# Tuning a nanobody against a Desulfovibrio ArsR family regulator

The target was an ArsR family transcriptional regulator from Desulfovibrio, possibly just one domain of the full protein. The binding site spanned parts of two helices, their adjoining loops and the C-terminal tail.

Target sequence: MSFQTVLAEDRRLCILRLLSGSPGREANHYVLKTALQSLGHAVSHDVVKGDLAWLDAQGLVATSDKSDVTVATLRAYGQDVADGVASVPGVKRPMPGE

Starting nanobody: QVQLVESGGGLVQAGGSLRLSCAASGFTFGNSLMRWYRQAPGKEREWVAAIRLAGGRIYYADSVKGRFTISRDNAKNTVYLQMNSLKPEDTAVYYCNVRIKLGVFIFRNYWGQGTQVTVSA

Co-folded model of the target and the binder:
């Protein structure tokens, strides 16, 4: 597994976990970008939006655009993946104790 | 103060059954995802089963589906794991776990001390 793949899979898990911890299980992509930087994922807005679109396509989140801001909401399946009780290729499985 | 106490482990022959209990205190039981993990000697701890206490959704790892049943008794703040058709590869220390939200983006996992399950061939 490439280093870039490892980083992308970890970043996607971080997004799901951030949404799980957010009020209403949702956040906009600006909030997610800032939170990801504090977790060691310093990436562009386009990378964050790309991850959100990918996660939406997998049925893990729902996305909507409002005034050029992407808002993501965690779906039940996404909560399951964040909790480690389901898995999806392309998302890192949380370690025990995470 | 969150506390989880597992019980019900022991020695059993292959094909046998055991029922594990996890008595929980110190948090609101009904909104939590309670999980069972196990750890065999020399191996990483692995997820076995889970129950989301609100709504009662139940999940199993592929290796235990059809053999293990997770259940709850909210009045007793207890989660159970009924283990049937046990195999030697089920030998492990079994741990109860809950992940609790302490704040925005802040979570903490709590673990019991574990209960040993040994399945002889």
């Amino acid at each position: 597994m490439s280093f870039q793949t490892v980083l992308a899979e970890d970043r996607r898990l971080c997004i799901l976990r951030l949404l799980s911890g957010s009020p209403g299980r949702e956040a906009n992509h600006y909030v997610l970008k800032t939170a990801l930087q504090s977790l060691g994922h310093a990436v562009s807005h386009d990378v964050v939006k790309g991850d959100l679109a990918w996660l939406d396509a997998q049925g893990l989140v729902a996305t909507s655009d409002k005034s050029d801001v992407t808002v993501a909401t965690l779906r039940a399946y996404g909560q399951d993946v964040a909790d480690g009780v389901a898995s999806v290729p392309g998302v890192k499985r949380p370690m025990p104790g995470e | 103060q969150v506390q989880l106490v597992e019980s019900g482990g022991g020695l059993v022959q292959a094909g046998g059954s055991l029922r594990l209990s996890c008595a929980a205190s110190g948090f609101t039981f009904g909104n939590s995802l309670m999980r069972w993990y196990r750890q065999a000697p020399g191996k990483e701890r692995e997820w076995v089963a889970a129950i989301r206490l609100a709504g009662g959704r139940i999940y199993y790892a592929d290796s235990v589906k059809g053999r293990f049943t997770i259940s709850r008794d909210n009045a007793k703040n207890t989660v159970y794991l009924q283990m049937n058709s046990l195999k030697p590869e089920d030998t492990a220390v079994y741990y109860c776990n809950v992940r609790i939200k302490l704040g925005v983006f802040i979570f903490r996992n709590y673990w019991g001390q574990g209960t040993q399950v040994t399945v002889s061939a």

Residues are numbered sequentially along each chain, without an antibody numbering scheme. All structures and binding effects here were predicted by computer, and none came from experiment. A script chose the mutations, and each candidate was built on and compared with the parent sequence, the best design up to that point. The starting nanobody could not be placed on the target with confidence.

## The three CDR loops

For the Phe105Thr + Phe107Gln candidate, we expected weaker binding than the parent sequence's. Both mutations replaced aromatic rings in CDR3 with smaller polar groups. Neither design had a reliable pose, so no contact could explain the decline.

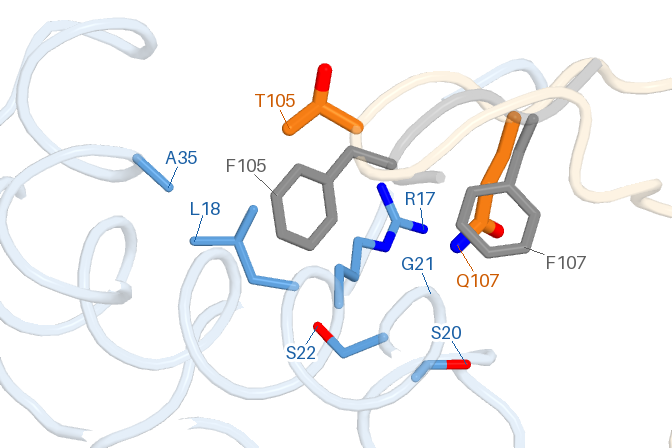
Phe105Thr + Phe107Gln near target residues Arg17, Leu18 and Ser20 to Ser22, with old side chains in gray, new ones in orange and the target's residues in blue. In every panel, a dashed line is a polar contact in that particular model; the text follows the consensus of the predictions, so the two can differ.

Arg35Ile was dropped, with worse predicted binding. It traded a positive, hydrogen-bonding side chain in CDR1 for a branched hydrocarbon, and the nanobody's placement stayed uncertain.

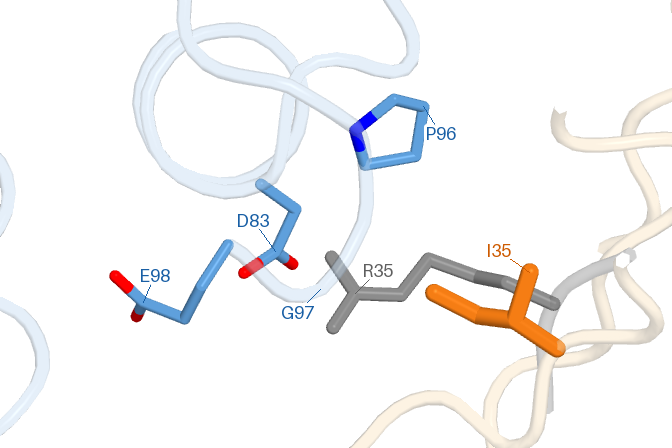
Arg35Ile with target residues Asp83 and Pro96 to Glu98.

The binder bearing Tyr59Val + Val104Leu was predicted to stick less well than the parent sequence. CDR2 lost a ring and its hydroxyl, while CDR3 gained a little bulk. Without a trustworthy pose, the cause remained open.

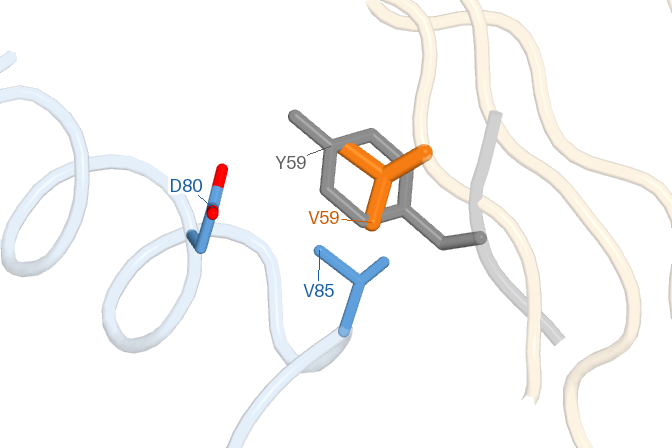
Tyr59Val with target residues Asp80 and Val85.

For Phe107His + Asn109Pro, the expectation was weaker binding. Histidine made one CDR3 ring more polar, and proline constrained the backbone and removed an amide hydrogen. Again, there were no dependable contacts to compare.

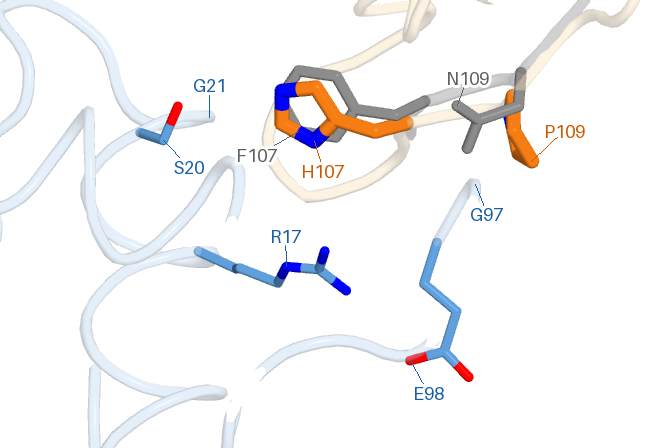
Phe107His + Asn109Pro with target residues Arg17, Ser20, Gly21, Gly97 and Glu98.

Tyr59Glu + Phe105Pro was discarded, as it was modelled to bind worse. Aromatic residues gave way to an acid in CDR2 and a proline in CDR3, and no convincing binding mode emerged.

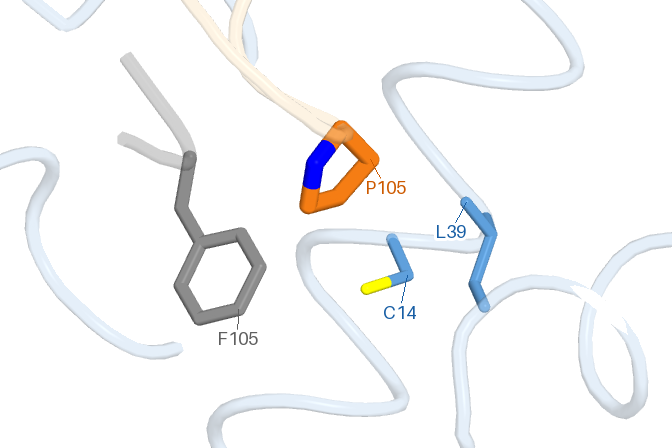
Phe105Pro with target residues Cys14 and Leu39, the old binder laid onto the new pose.

The nanobody carrying Arg35Asn was predicted to hold the target less well than the parent sequence. Asparagine could still form hydrogen bonds but, like isoleucine, lacked arginine's reach and charge. That might have mattered, though the pose was too uncertain to tell.

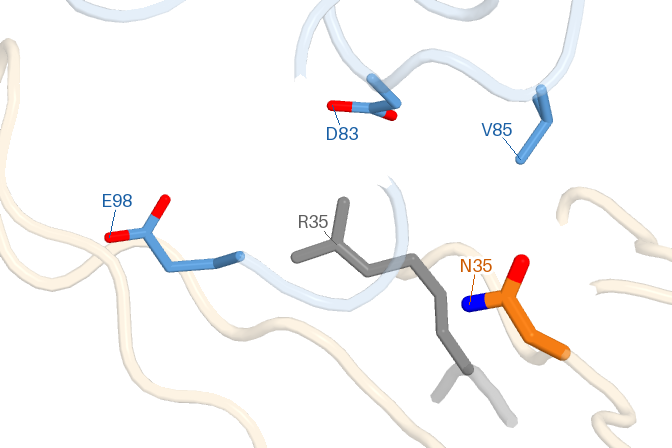
Arg35Asn with target residues Asp83, Val85 and Glu98.

## CDR2, CDR3 and the target's Gly21 region

For Gly55Ser + Phe105Tyr, we expected far stronger binding, and this candidate became the parent sequence. A well-defined pose appeared. In CDR3, Tyr105 lay against the target's Leu18, Gly21 and Ser22, hydrogen bonded to Ser22, and made a backbone-to-backbone hydrogen bond with Gly21. Ser55 in CDR2 made no consistent contact.

Tyrosine keeps phenylalanine's ring and adds a hydroxyl, which plausibly suited this partly greasy, partly polar patch. However, replacing a flexible glycine could also have steadied CDR2, so the credit could not be divided.

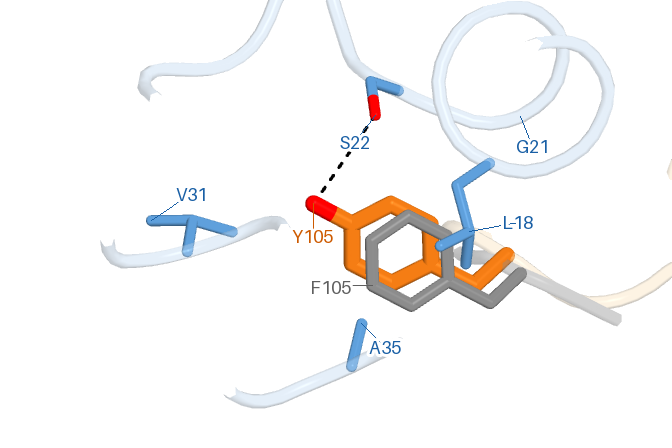
Phe105Tyr with target residues Leu18, Gly21, Ser22, Val31 and Ala35.

Phe107Trp brought no predicted gain or loss and was not kept. The binder's Phe107 had rested on the target's Gly21, whose lack of a side chain lets a ring approach the backbone. Tryptophan reached Ser20 as well, but the extra surface apparently added little.

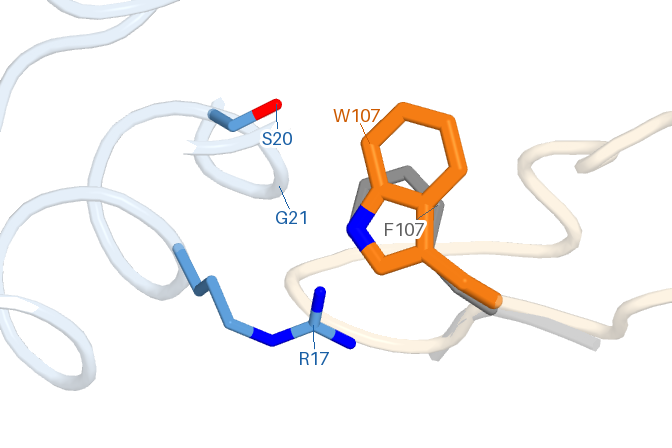
Phe107Trp with target residues Arg17, Ser20 and Gly21.

## The base of CDR3 and the target's tail

The binder bearing Asn109Ser was predicted to stick better than the parent sequence, and replaced it. Like asparagine, serine touched the target's Gly97 and hydrogen bonded to its backbone. The difference lay nearby, where the binder's Arg35 and Tyr37 gained hydrogen bonds to that same backbone. The smaller side chain may have let the tail settle closer to the nanobody.

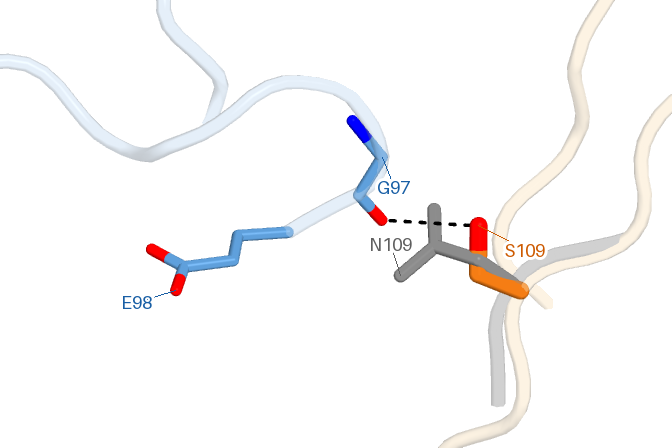
Asn109Ser with target residues Gly97 and Glu98.

## In and around the binding loops

For Arg52Ser + Tyr105Phe, we expected much weaker binding than the parent sequence's. Arg52 in CDR2 had formed salt bridges with the target's Asp80 and Asp83, which a short, neutral serine could not supply. Meanwhile, position 105 lost its hydroxyl. The pose became unreliable, and either mutation could have been responsible.

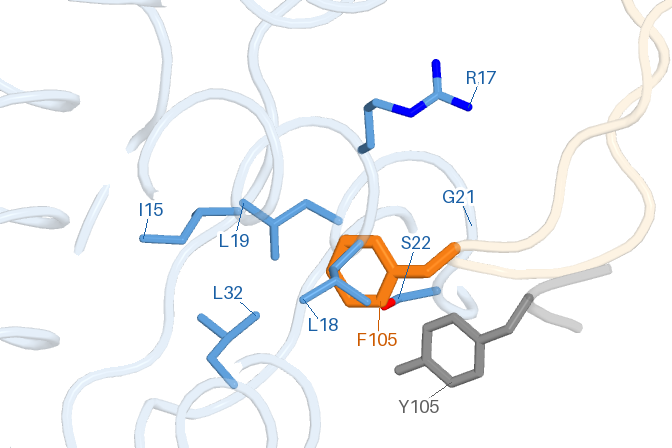
Tyr105Phe with target residues including Leu18, Gly21 and Ser22, the variant laid onto the earlier design's pose.

Met34Ile + Ile58Thr was a keeper, with better predicted binding, and became the parent sequence. Neither position, in CDR1 and CDR2 respectively, touched the target consistently before or after, so contacts did not explain the gain. These β-branched residues may have supported the strands beside the binder's Leu33, Arg35, Arg57 and Tyr59.

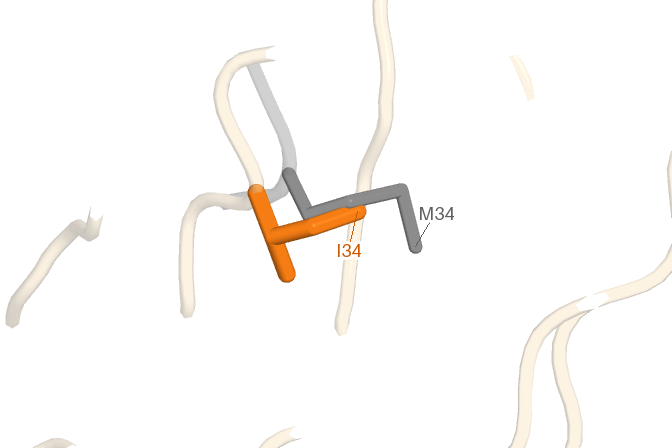
Met34Ile, with no target residue close enough to be drawn.

The nanobody with Val104Thr + Phe107Trp was modelled to stick about as well as the parent sequence, which stayed in place. Val104 had leaned on the target's Pro23, whereas threonine only grazed Gly21. Trp107 again covered Ser20 and Gly21. Elsewhere, the binder's Arg99 gained a salt bridge with Asp83, while Tyr105 lost its backbone hydrogen bond to Gly21. These changes may have offset each other.

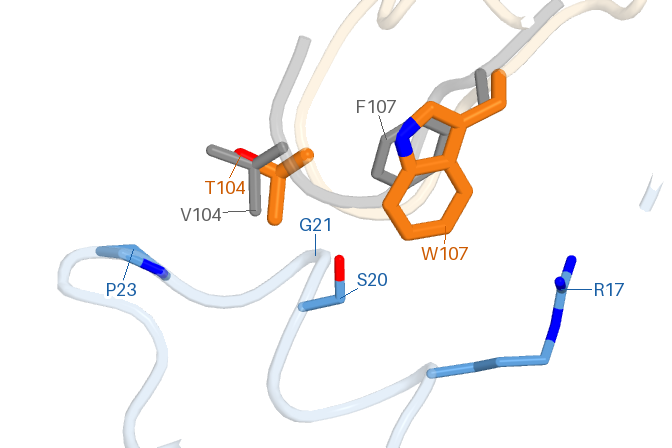
Val104Thr + Phe107Trp with target residues Arg17, Ser20, Gly21 and Pro23.

## CDR1 and the target's Asp83

For Leu33Ala, binding was expected to be far weaker than the parent sequence's. Leucine had sat against the target's Asp83, but alanine met Val85 instead, and the pose shifted. The binder's Arg35 lost its hydrogen bonds to the backbone of Asp83, Gly97 and Glu98.

New contacts formed from the binder's Arg35 to the Gly84 backbone, Ala50 to Val85 and Tyr59 to Tyr77, but did not compensate. Leucine's bulk seemed to hold the interface in register, letting Arg35 reach both helix and tail.

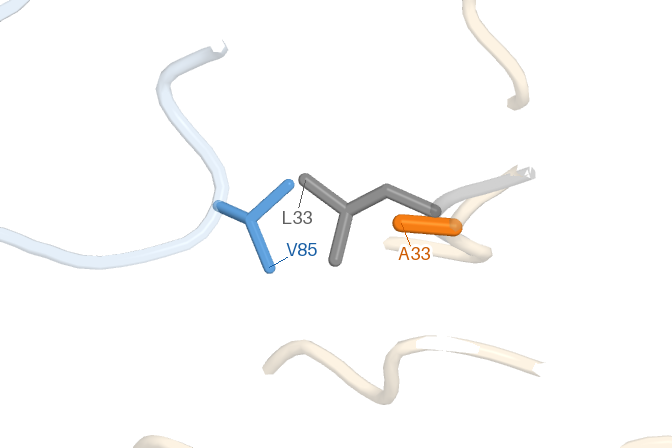
Leu33Ala with target residue Val85, the old binder laid onto the new pose.

## The tip of CDR3 and its partners in CDR2

Tyr105Glu + Phe107Asp was dropped, with far worse predicted binding. Between them, the rings had covered the target's Leu18, Gly21 and Ser22, and neither acid kept a lasting contact. Carboxylates are costly to pull out of water, which probably made them poor partners for this uncharged patch.

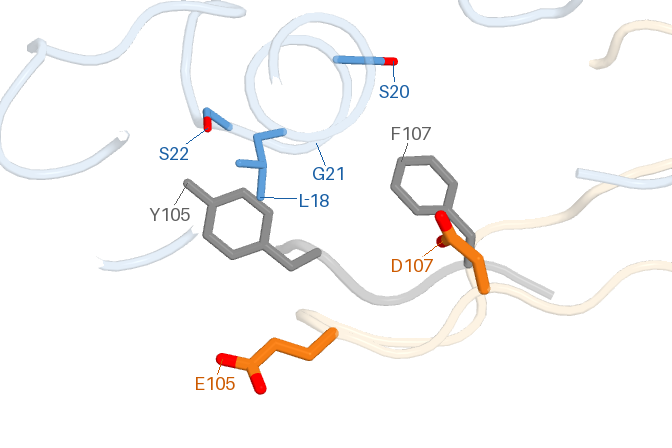
Tyr105Glu + Phe107Asp with target residues Leu18, Ser20, Gly21 and Ser22.

The binder bearing Val104Thr alone was predicted to stick as well as the parent sequence, and was not adopted. Threonine, similar in shape but more polar, only brushed the target's Gly21 and Pro23. Valine's closer contact with Pro23 therefore seemed to contribute little.

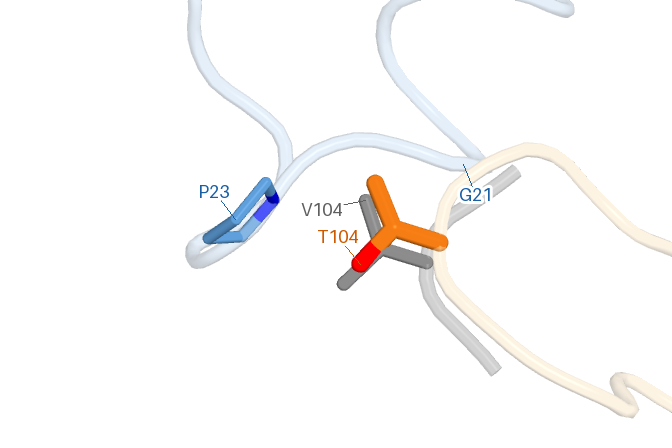
Val104Thr with target residues Gly21 and Pro23.

For Tyr59Phe + Tyr105Ile, we expected much weaker binding. Phe59 still lay against the target's Asp80 and Val85 but lacked tyrosine's hydrogen bond to Asp80. Ile105 retained only the Leu18 contact, losing the packing and hydrogen bonds at Gly21 and Ser22, and the binder's Val104 came away from Pro23. Hydrophobic contact alone appeared insufficient, although the cost of each mutation was unknown.

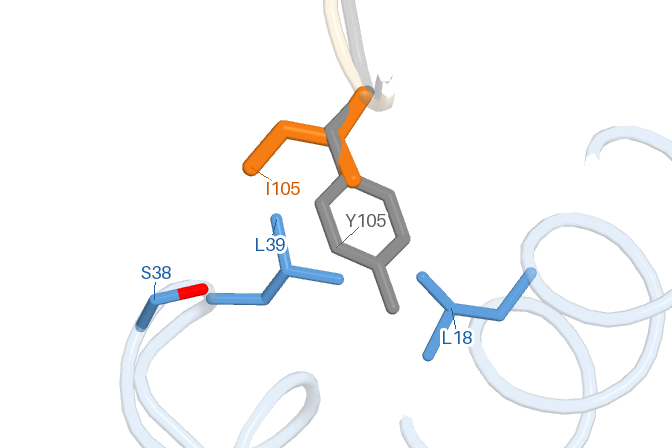
Tyr105Ile with target residues Leu18, Ser38 and Leu39, the old binder laid onto the new pose.

Arg57Ile + Tyr59Lys was discarded, as it was computed to bind far worse. Arg57 had formed a salt bridge with the target's Asp80, while isoleucine made no regular contact. Lys59 still touched Asp80 and Val85, and replaced tyrosine's hydrogen bond with its own salt bridge. Yet the binder's Arg52 lost its bridge to Asp80, and Arg35 and Tyr37 lost their hydrogen bonds to Gly97. The arrangement around Asp80 seemed to matter more than simply having a positive charge nearby.

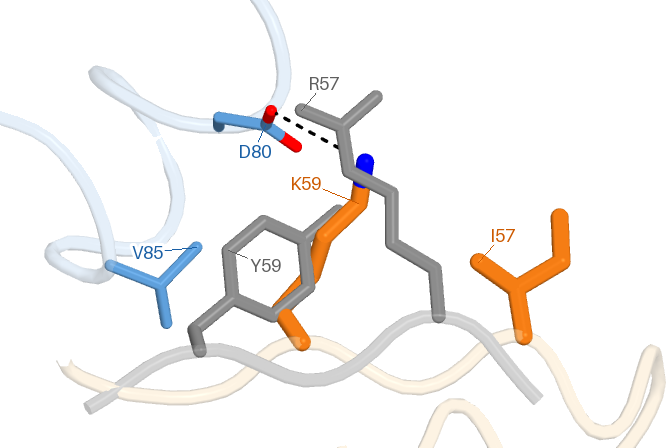
Arg57Ile + Tyr59Lys with target residues Asp80 and Val85.

## The interface as a whole

The best design carried Met34Ile + Gly55Ser + Ile58Thr + Phe105Tyr + Asn109Ser. It had a confidently modelled interface and far better predicted binding than the starting nanobody.

Final sequence: QVQLVESGGGLVQAGGSLRLSCAASGFTFGNSLIRWYRQAPGKEREWVAAIRLASGRTYYADSVKGRFTISRDNAKNTVYLQMNSLKPEDTAVYYCNVRIKLGVYIFRSYWGQGTQVTVSA

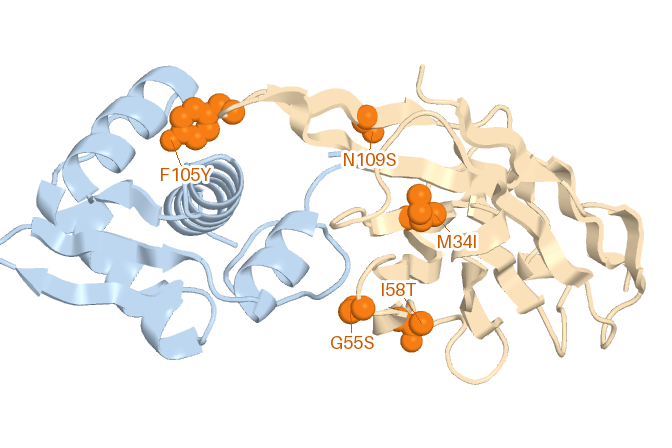
The whole final complex, with the target in pale blue, the binder in pale orange and side chains that differ from the start as orange spheres.

## What this target wants from a binder

At the target's acidic Asp80 and Asp83, the predictions favored arginines at binder positions 52 and 57 for salt bridges, and a tyrosine at 59 to bond with Asp80 and cover Val85. These were tested only in paired mutations. A single mutation supported leucine's bulk at 33, against Asp83.

Along the target's tail, they favored a long hydrogen-bond donor, Arg35, and a small polar residue, Ser109. The binder's framework helped, with Tyr37, Arg45 and Trp111 meeting Pro96, and Trp47 touching Val85 nearby.

At the target's Leu18, Gly21 and Ser22, they favored a ring with a hydroxyl at binder position 105. Position 107 accepted phenylalanine or tryptophan, and 104 accepted valine or threonine. Ile34, Ser55 and Thr58 arrived in improved candidates without consistent contacts, so their individual roles remained unresolved.

The predictions argued against shrinking Leu33, replacing Arg35 with isoleucine or asparagine, putting acids at both 105 and 107, and combinations that stripped away the CDR2 arginines or the interface tyrosines.